Side-chain changes in a minibinder against glutathione transferase

The target is a glutathione transferase from Gammaproteobacteria.

Target sequence: MLQGLNHLTLAVSDLASSLAFYQQLPGMRLHASWDSGAYLSCGALWLCLSLDEQRRKTPPQESDYTHYAFSVAEEEFAGVVALLAQAGAEVWKDNRSEGASYYFLDPDGHKLELHVGNLAQRLAACRERPYKGMVFFD

Starting binder sequence: QTLEELIQRVRELIQELEQEAEAEEARIRGDSPADRRRRKRIAFNRRLIRHLRQLLARGGVSRRLARSMIRALEKLIAEVRAAAQ

All the structures and binding effects described here are computed predictions, and none has been measured.

Does the binder's Leu55→Glu variant outperform the starting design at binding? Yes, it is predicted to do so by a wide margin, and it becomes the running best. Leu55, in the binder's second helix, rests against the target's Phe77 and Ala100. Glutamate keeps the Ala100 contact and hydrogen-bonds to the target's Asn95 and the backbone of its Ser101. This site appears to reward a side chain that can accept hydrogen bonds, which leucine cannot do.

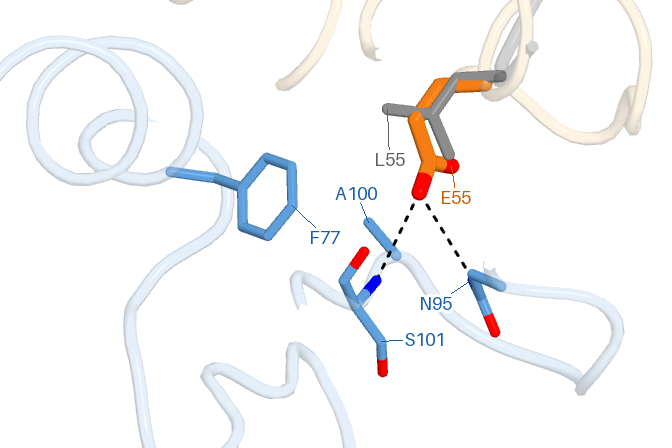
Leu55→Glu, with the old side chain in gray, the new one in orange, and the target's Phe77, Asn95, Ala100 and Ser101 in blue. In every panel, a dashed line is a polar contact in that particular model; the text goes by what most predictions agree on, which may be fewer bonds.

How would Ala72→Ile change the interaction with the target? It would weaken it greatly, according to the prediction, so alanine stays. Ala72, in the binder's third helix, sits against the target's Ala78. Isoleucine also reaches the target's Ala82, but the binder's Leu48 loses contact with the target's Val81. The branched side chain may wedge apart helices that need to lie close.

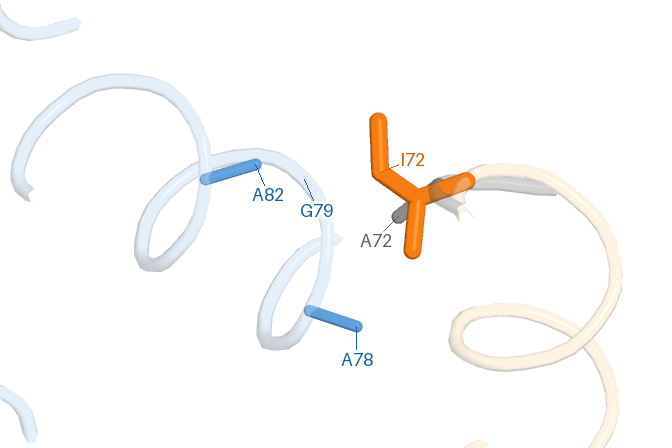
Ala72→Ile beside the target's Ala78, Gly79 and Ala82.

What happens to binding if we go with Ala78→Glu in the binder? Predicted binding is roughly unchanged, and the change is not kept. Neither side chain at this third-helix position makes lasting contact with the target, which probably explains why the added charge matters so little.

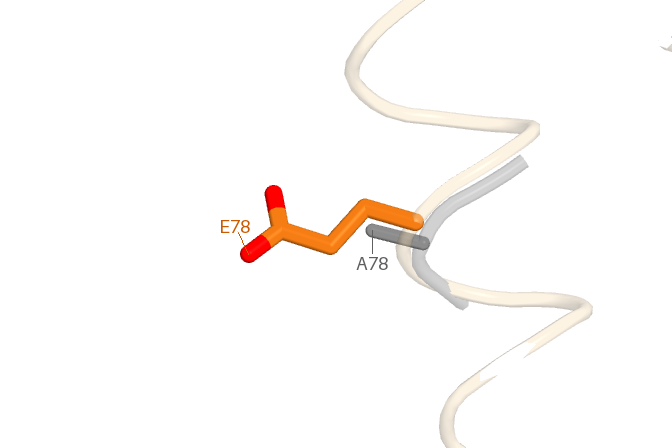
The binder's Ala78→Glu, with no target residue near enough to be shown.

Is complex formation favoured or disfavoured by Arg47→Trp? It is predicted to be strongly disfavoured, and arginine stays. Arg47, in the binder's second helix, hydrogen-bonds to the backbone of the target's Ala89. The tryptophan variant cannot be placed reliably on the target, so its contacts are unknown. A rigid double ring may be a poor substitute for a flexible hydrogen-bond donor.

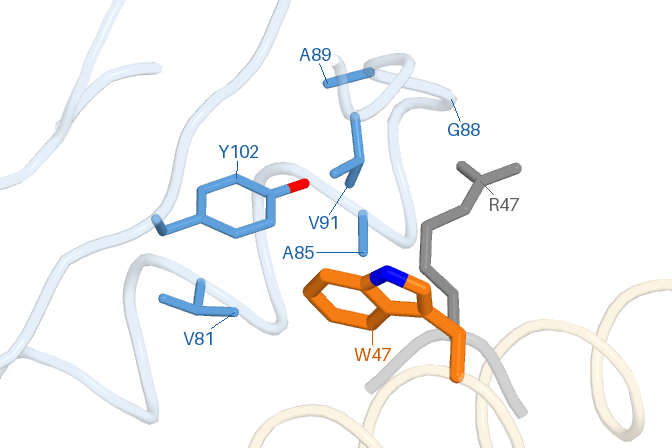
Arg47→Trp near the target's Ala85, Gly88, Ala89 and Val91.

Does the Glu55→Asn variant lose affinity for the target? Yes, predicted affinity falls, and glutamate is retained. Asparagine only grazes the target's Phe77 and gives up the hydrogen bonds to its Asn95 and Ser101. The binder's His51 also loses its bond to that serine's backbone, while the binder's Arg58 gains backbone bonds to the target's Asn95 and Ser97. Polarity alone seems insufficient here without glutamate's reach or charge.

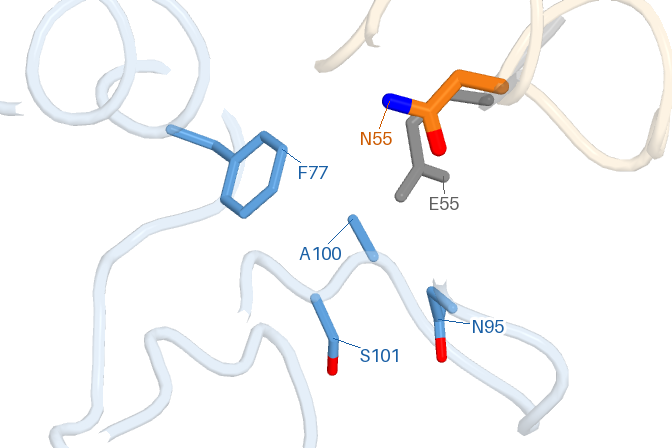
Glu55→Asn with the target's Phe77, Asn95, Ala100 and Ser101.

Does the Ser68→Thr variant outperform the running best at binding? No, it is predicted to underperform badly and is set aside. Ser68, in the binder's third helix, lies against the target's Glu75 and hydrogen-bonds to the backbone of its Glu74 and Ala78. No trustworthy arrangement of the complex emerges with threonine. Since the hydroxyl group survives, the likely trouble is a lack of room for the extra methyl group.

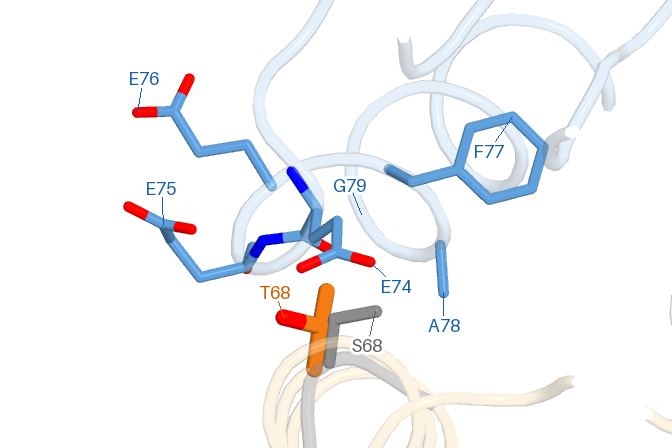
Ser68→Thr, overlaid on the earlier design's pose, beside the target's Glu74, Glu75 and Ala78.

How would Leu76→Asn change the interaction with the target? It is expected to strengthen it, and this variant becomes the running best. In the binder's third helix, leucine just brushes the target's Gln86, and asparagine just brushes its Ala82. The binder's Leu48 also loses contact with the target's Val81. These contacts do not explain the gain.

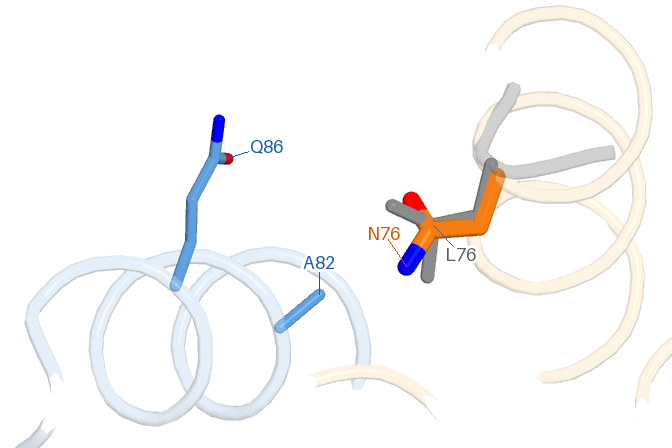
Leu76→Asn near the target's Ala82 and Gln86.

What happens to binding with Leu48→Ile? Nothing much in the prediction, so leucine stays. Leu48, in the binder's second helix, leans on the target's Ala82. Isoleucine keeps that contact and adds the target's Ala85, while the binder's Asn76 gains a hydrogen bond to the target's Gln86. Either hydrophobic side chain seems adequate for this alanine-rich surface.

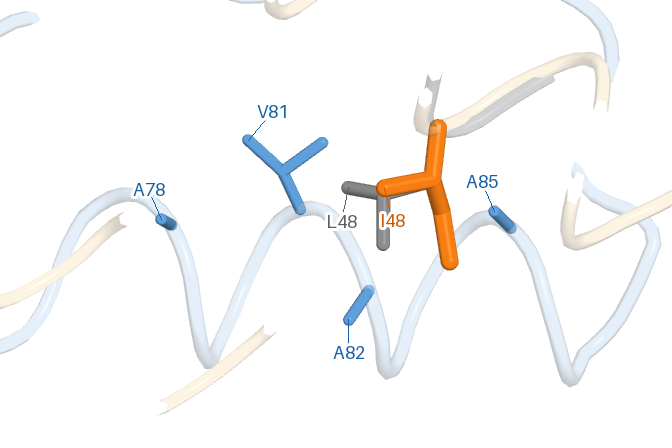
Leu48→Ile facing the target's Ala78, Val81, Ala82 and Ala85.

Is complex formation favoured or disfavoured by Arg71→Lys? Neither, as modelled, and the running best stands. Arg71, in the binder's third helix, hydrogen-bonds to the backbone of the target's Glu75, whereas lysine finds no consistent partner. The binder's Arg47 also slips off the target's Val91. Both lost contacts appear dispensable.

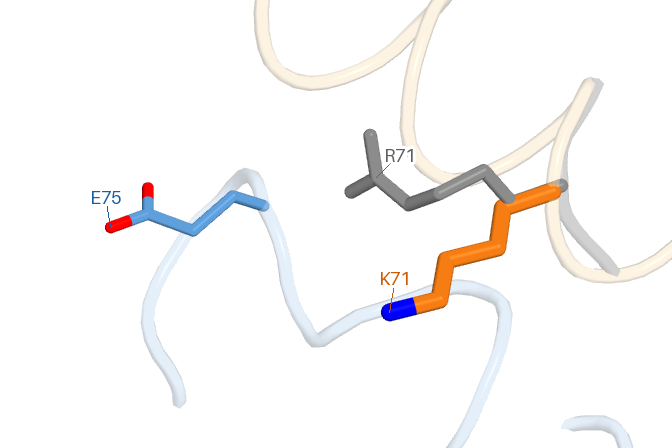
Arg71→Lys beside the target's Glu75.

Does the Leu65→Phe variant lose affinity for the target? Yes, the predicted loss is large, and leucine is kept. Leu65, in the binder's third helix, nestles against the target's Phe77 and Ala100. With phenylalanine, the binder's position on the target is too uncertain to assign contacts. Both residues are hydrophobic, so the ring's size or shape is the likelier problem.

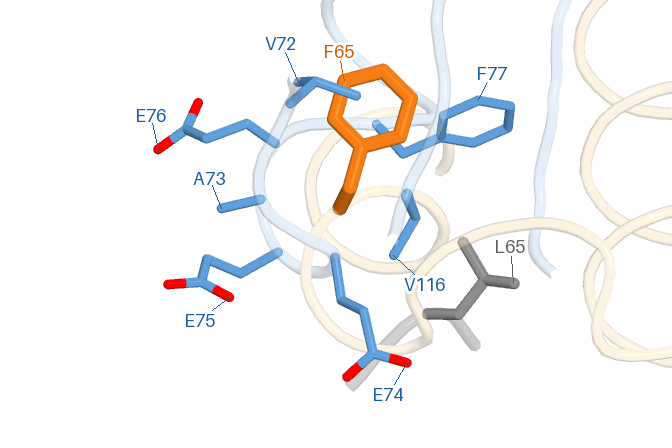
Leu65→Phe, overlaid on the earlier design's pose, among the target's Val72, Glu74, Phe77 and Val116.

Does the Arg47→Met variant bind better than the running best? No, its predicted binding is far weaker, and arginine remains. In the running best, the binder's Arg47 now lies along the target's Ala85 and Val91 and hydrogen-bonds to that alanine's backbone. Methionine keeps both nonpolar contacts but loses the bond, and a new one between the binder's Asn76 and the target's Gln86 does not compensate. This suggests that arginine's charged, hydrogen-bonding tip is what matters.

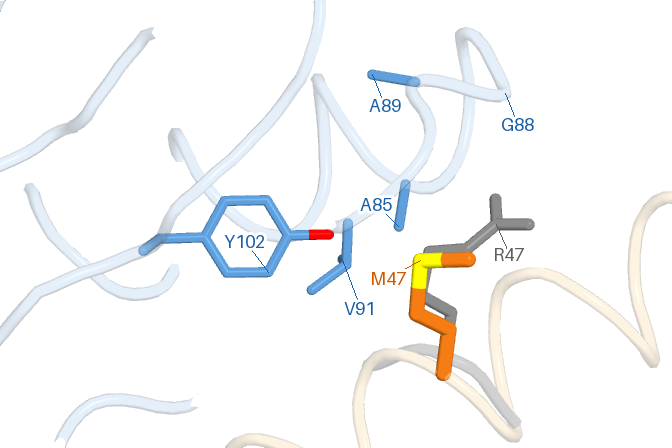
Arg47→Met with the target's Ala85, Gly88, Ala89 and Val91.

How would Arg47→Tyr alter the interaction? It would weaken it sharply in the model, so the change is dropped. The tyrosine variant yields no dependable placement to compare with arginine's hold on the target's Ala85 and Val91. Tyrosine can donate a hydrogen bond, but like tryptophan and methionine it lacks arginine's charge and particular geometry, which may be why none substitutes.

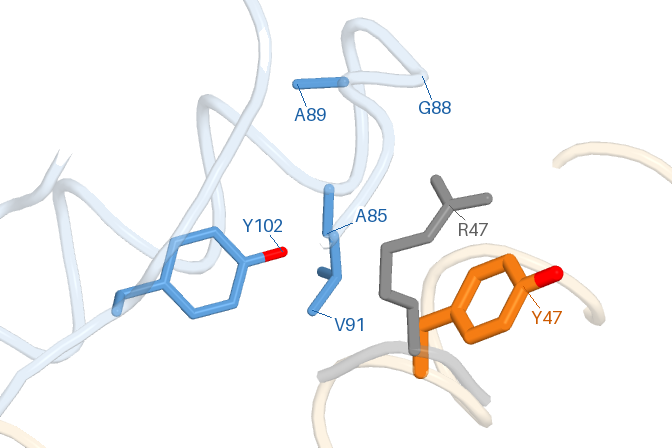
Arg47→Tyr near the target's Ala85, Ala89, Val91 and Tyr102.

What happens to binding if we go with Phe44→Gly? Predicted binding improves, and the change joins the running best. Phe44, in the binder's second helix, presses on the target's Ala85 and Gln86, which glycine hardly reaches. With the ring gone, the binder's Asn45 hydrogen-bonds to the target's Gln86, the binder's Arg47 trades the target's Val91 for Gly88, and the binder's Leu65 meets the target's Glu74. Removing bulk may let the binder settle more snugly.

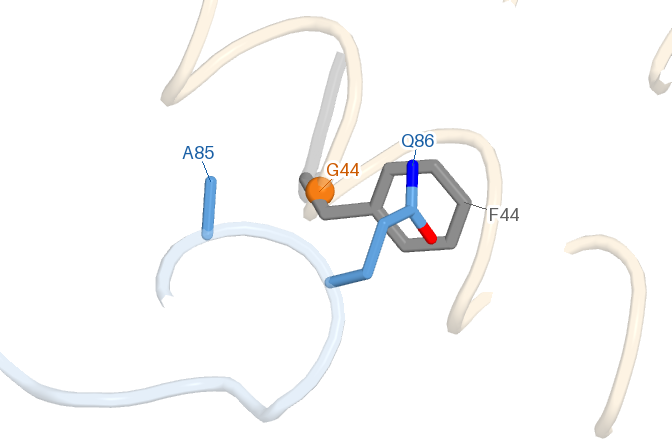
Phe44→Gly beside the target's Ala85 and Gln86.

Does Leu48→Phe favour or disfavour complex formation? Neither, by the prediction, and leucine stays. The ring extends this second-helix position's contact from the target's Ala82 to its Ala78 and Val81, and the binder's Arg58 gains a hydrogen bond to the backbone of the target's Ser97. As in the round with isoleucine here, covering more of the target's helix brings no evident benefit.

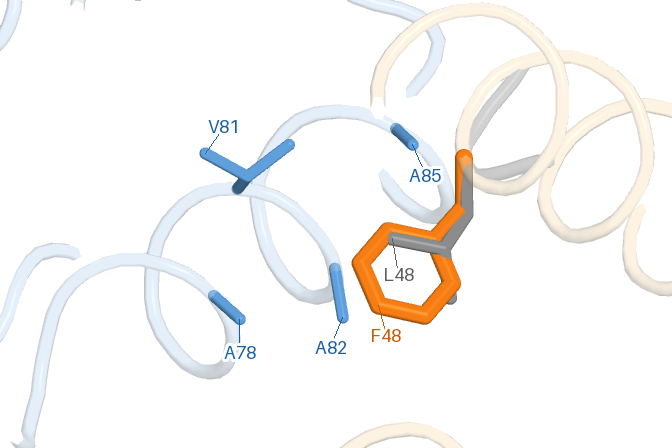
Leu48→Phe facing the target's Ala78, Val81, Ala82 and Ala85.

Does the Asn45→Gly variant lose affinity for the target? No, predicted affinity is preserved, though the change is not carried forward. Asn45, in the binder's second helix, hydrogen-bonds to the target's Gln86, while glycine only skims it. The bond therefore seems to contribute little, and is unlikely by itself to explain the benefit of Phe44→Gly.

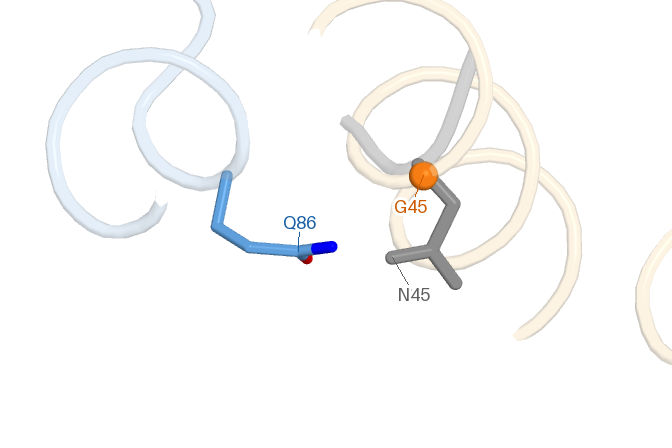
Asn45→Gly next to the target's Gln86.

Does the Arg64→Phe variant outperform the running best at binding? No, they are predicted to perform alike, and arginine is kept. Both side chains rest against the target's Glu74 from the binder's third helix. A positive charge might look valuable beside that acid, but an uncharged ring apparently serves equally well.

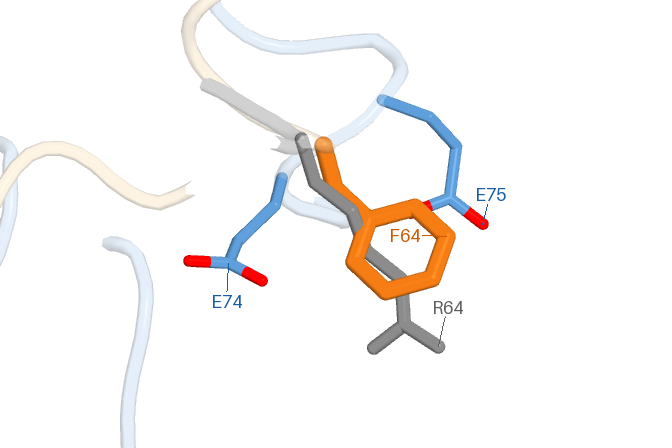
Arg64→Phe beside the target's Glu74 and Glu75.

How would Gly44→Lys change the interaction with the target? It is expected to weaken it greatly, so glycine stays. Lysine restores contact with the target's Ala85 and Gln86, but the binder's Asn45, Arg47 and Leu65 lose their respective contacts with the target's Gln86, Gly88 and Glu74. These are the contacts that appear when phenylalanine is removed, suggesting that a long side chain again hinders the fit.

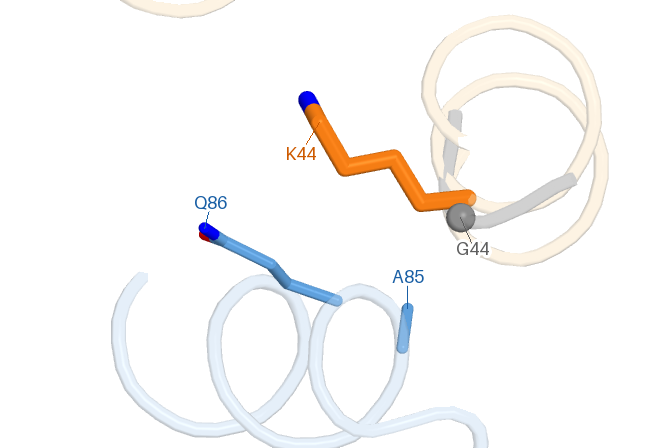
Gly44→Lys with the target's Ala85 and Gln86.

What happens to binding with Arg58→Phe? Computed binding stays about the same, and the change is not adopted. Arg58, in the binder's second helix, lies against the target's Asn95. Phenylalanine instead meets Arg96 and Ser97 in the same target loop, and the binder's Glu55 loses its hydrogen bond to the target's Asn95. The new packing may offset that loss, or the bond may be a minor part of glutamate's contribution.

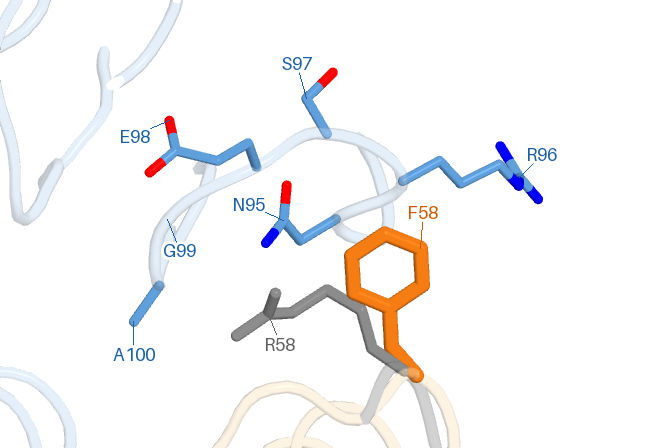
Arg58→Phe along the target's residues Asn95 to Ala100.

Is complex formation favoured or disfavoured by Gly44→Tyr? It is heavily disfavoured in the prediction, and glycine is retained. Tyrosine leans on the target's Ala85 and Gln86, where glycine makes only faint contact, and the binder's Asn45, Arg47 and Leu65 lose the same contacts as with lysine. Since nonpolar, charged and hydroxyl-bearing side chains all trail glycine, bulk is the probable common cause.

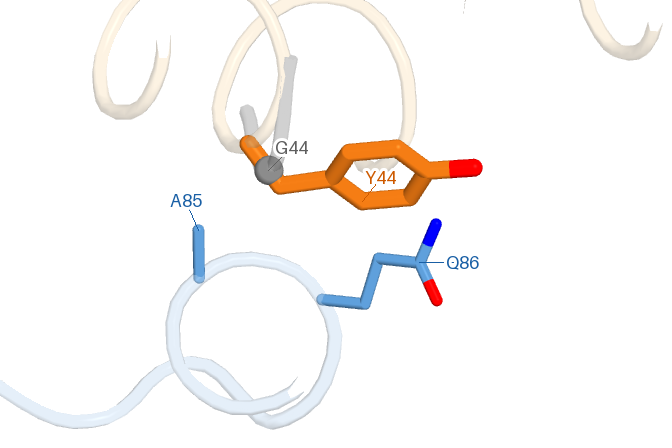
Gly44→Tyr beside the target's Ala85 and Gln86.

The best design overall carries Leu55→Glu, Leu76→Asn and Phe44→Gly. It is predicted to bind far better than the starting design, and its interface is modelled with confidence.

Final binder sequence: QTLEELIQRVRELIQELEQEAEAEEARIRGDSPADRRRRKRIAGNRRLIRHLRQELARGGVSRRLARSMIRALEKNIAEVRAAAQ

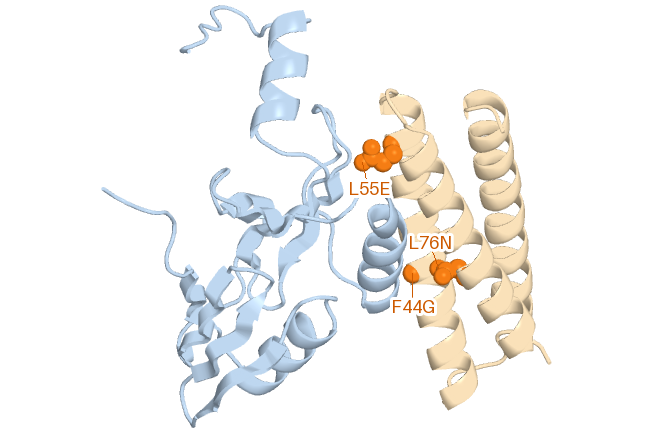
The whole final complex, with the target in pale blue, the binder in pale orange, and the side chains that differ from the start as orange spheres.

What does this target want from a binder? The predictions favour two helices lying close against the target's helix from Glu74 to Gln86 and its neighbouring loops and strand, with polar side chains that reach the target's backbone. On the binder, they favour glutamate at 55, bonding to the target's Ser101 and Asn95, over leucine or asparagine. They favour arginine at 47, bonding near the end of the target's helix, over methionine, tyrosine or tryptophan. The binder's His51, Gln54 and Ser62 also form hydrogen bonds in the model, but no round tests them.

Where the fit looks tight, the predictions favour modest size in the binder: glycine at 44, serine at 68, alanine at 72, and leucine at 65 against the target's Phe77 and Ala100. They also prefer asparagine to leucine at binder position 76, for no clear structural reason. Binder position 48 accepts several hydrophobic shapes, and positions 45, 58, 64, 71 and 78 each tolerate the one change tried. By these predictions, the things to avoid are added bulk at 44, 65, 68 and 72, and the loss of the backbone-bonding side chains at 47 and 55. Touching more of the target does not in itself improve predicted binding.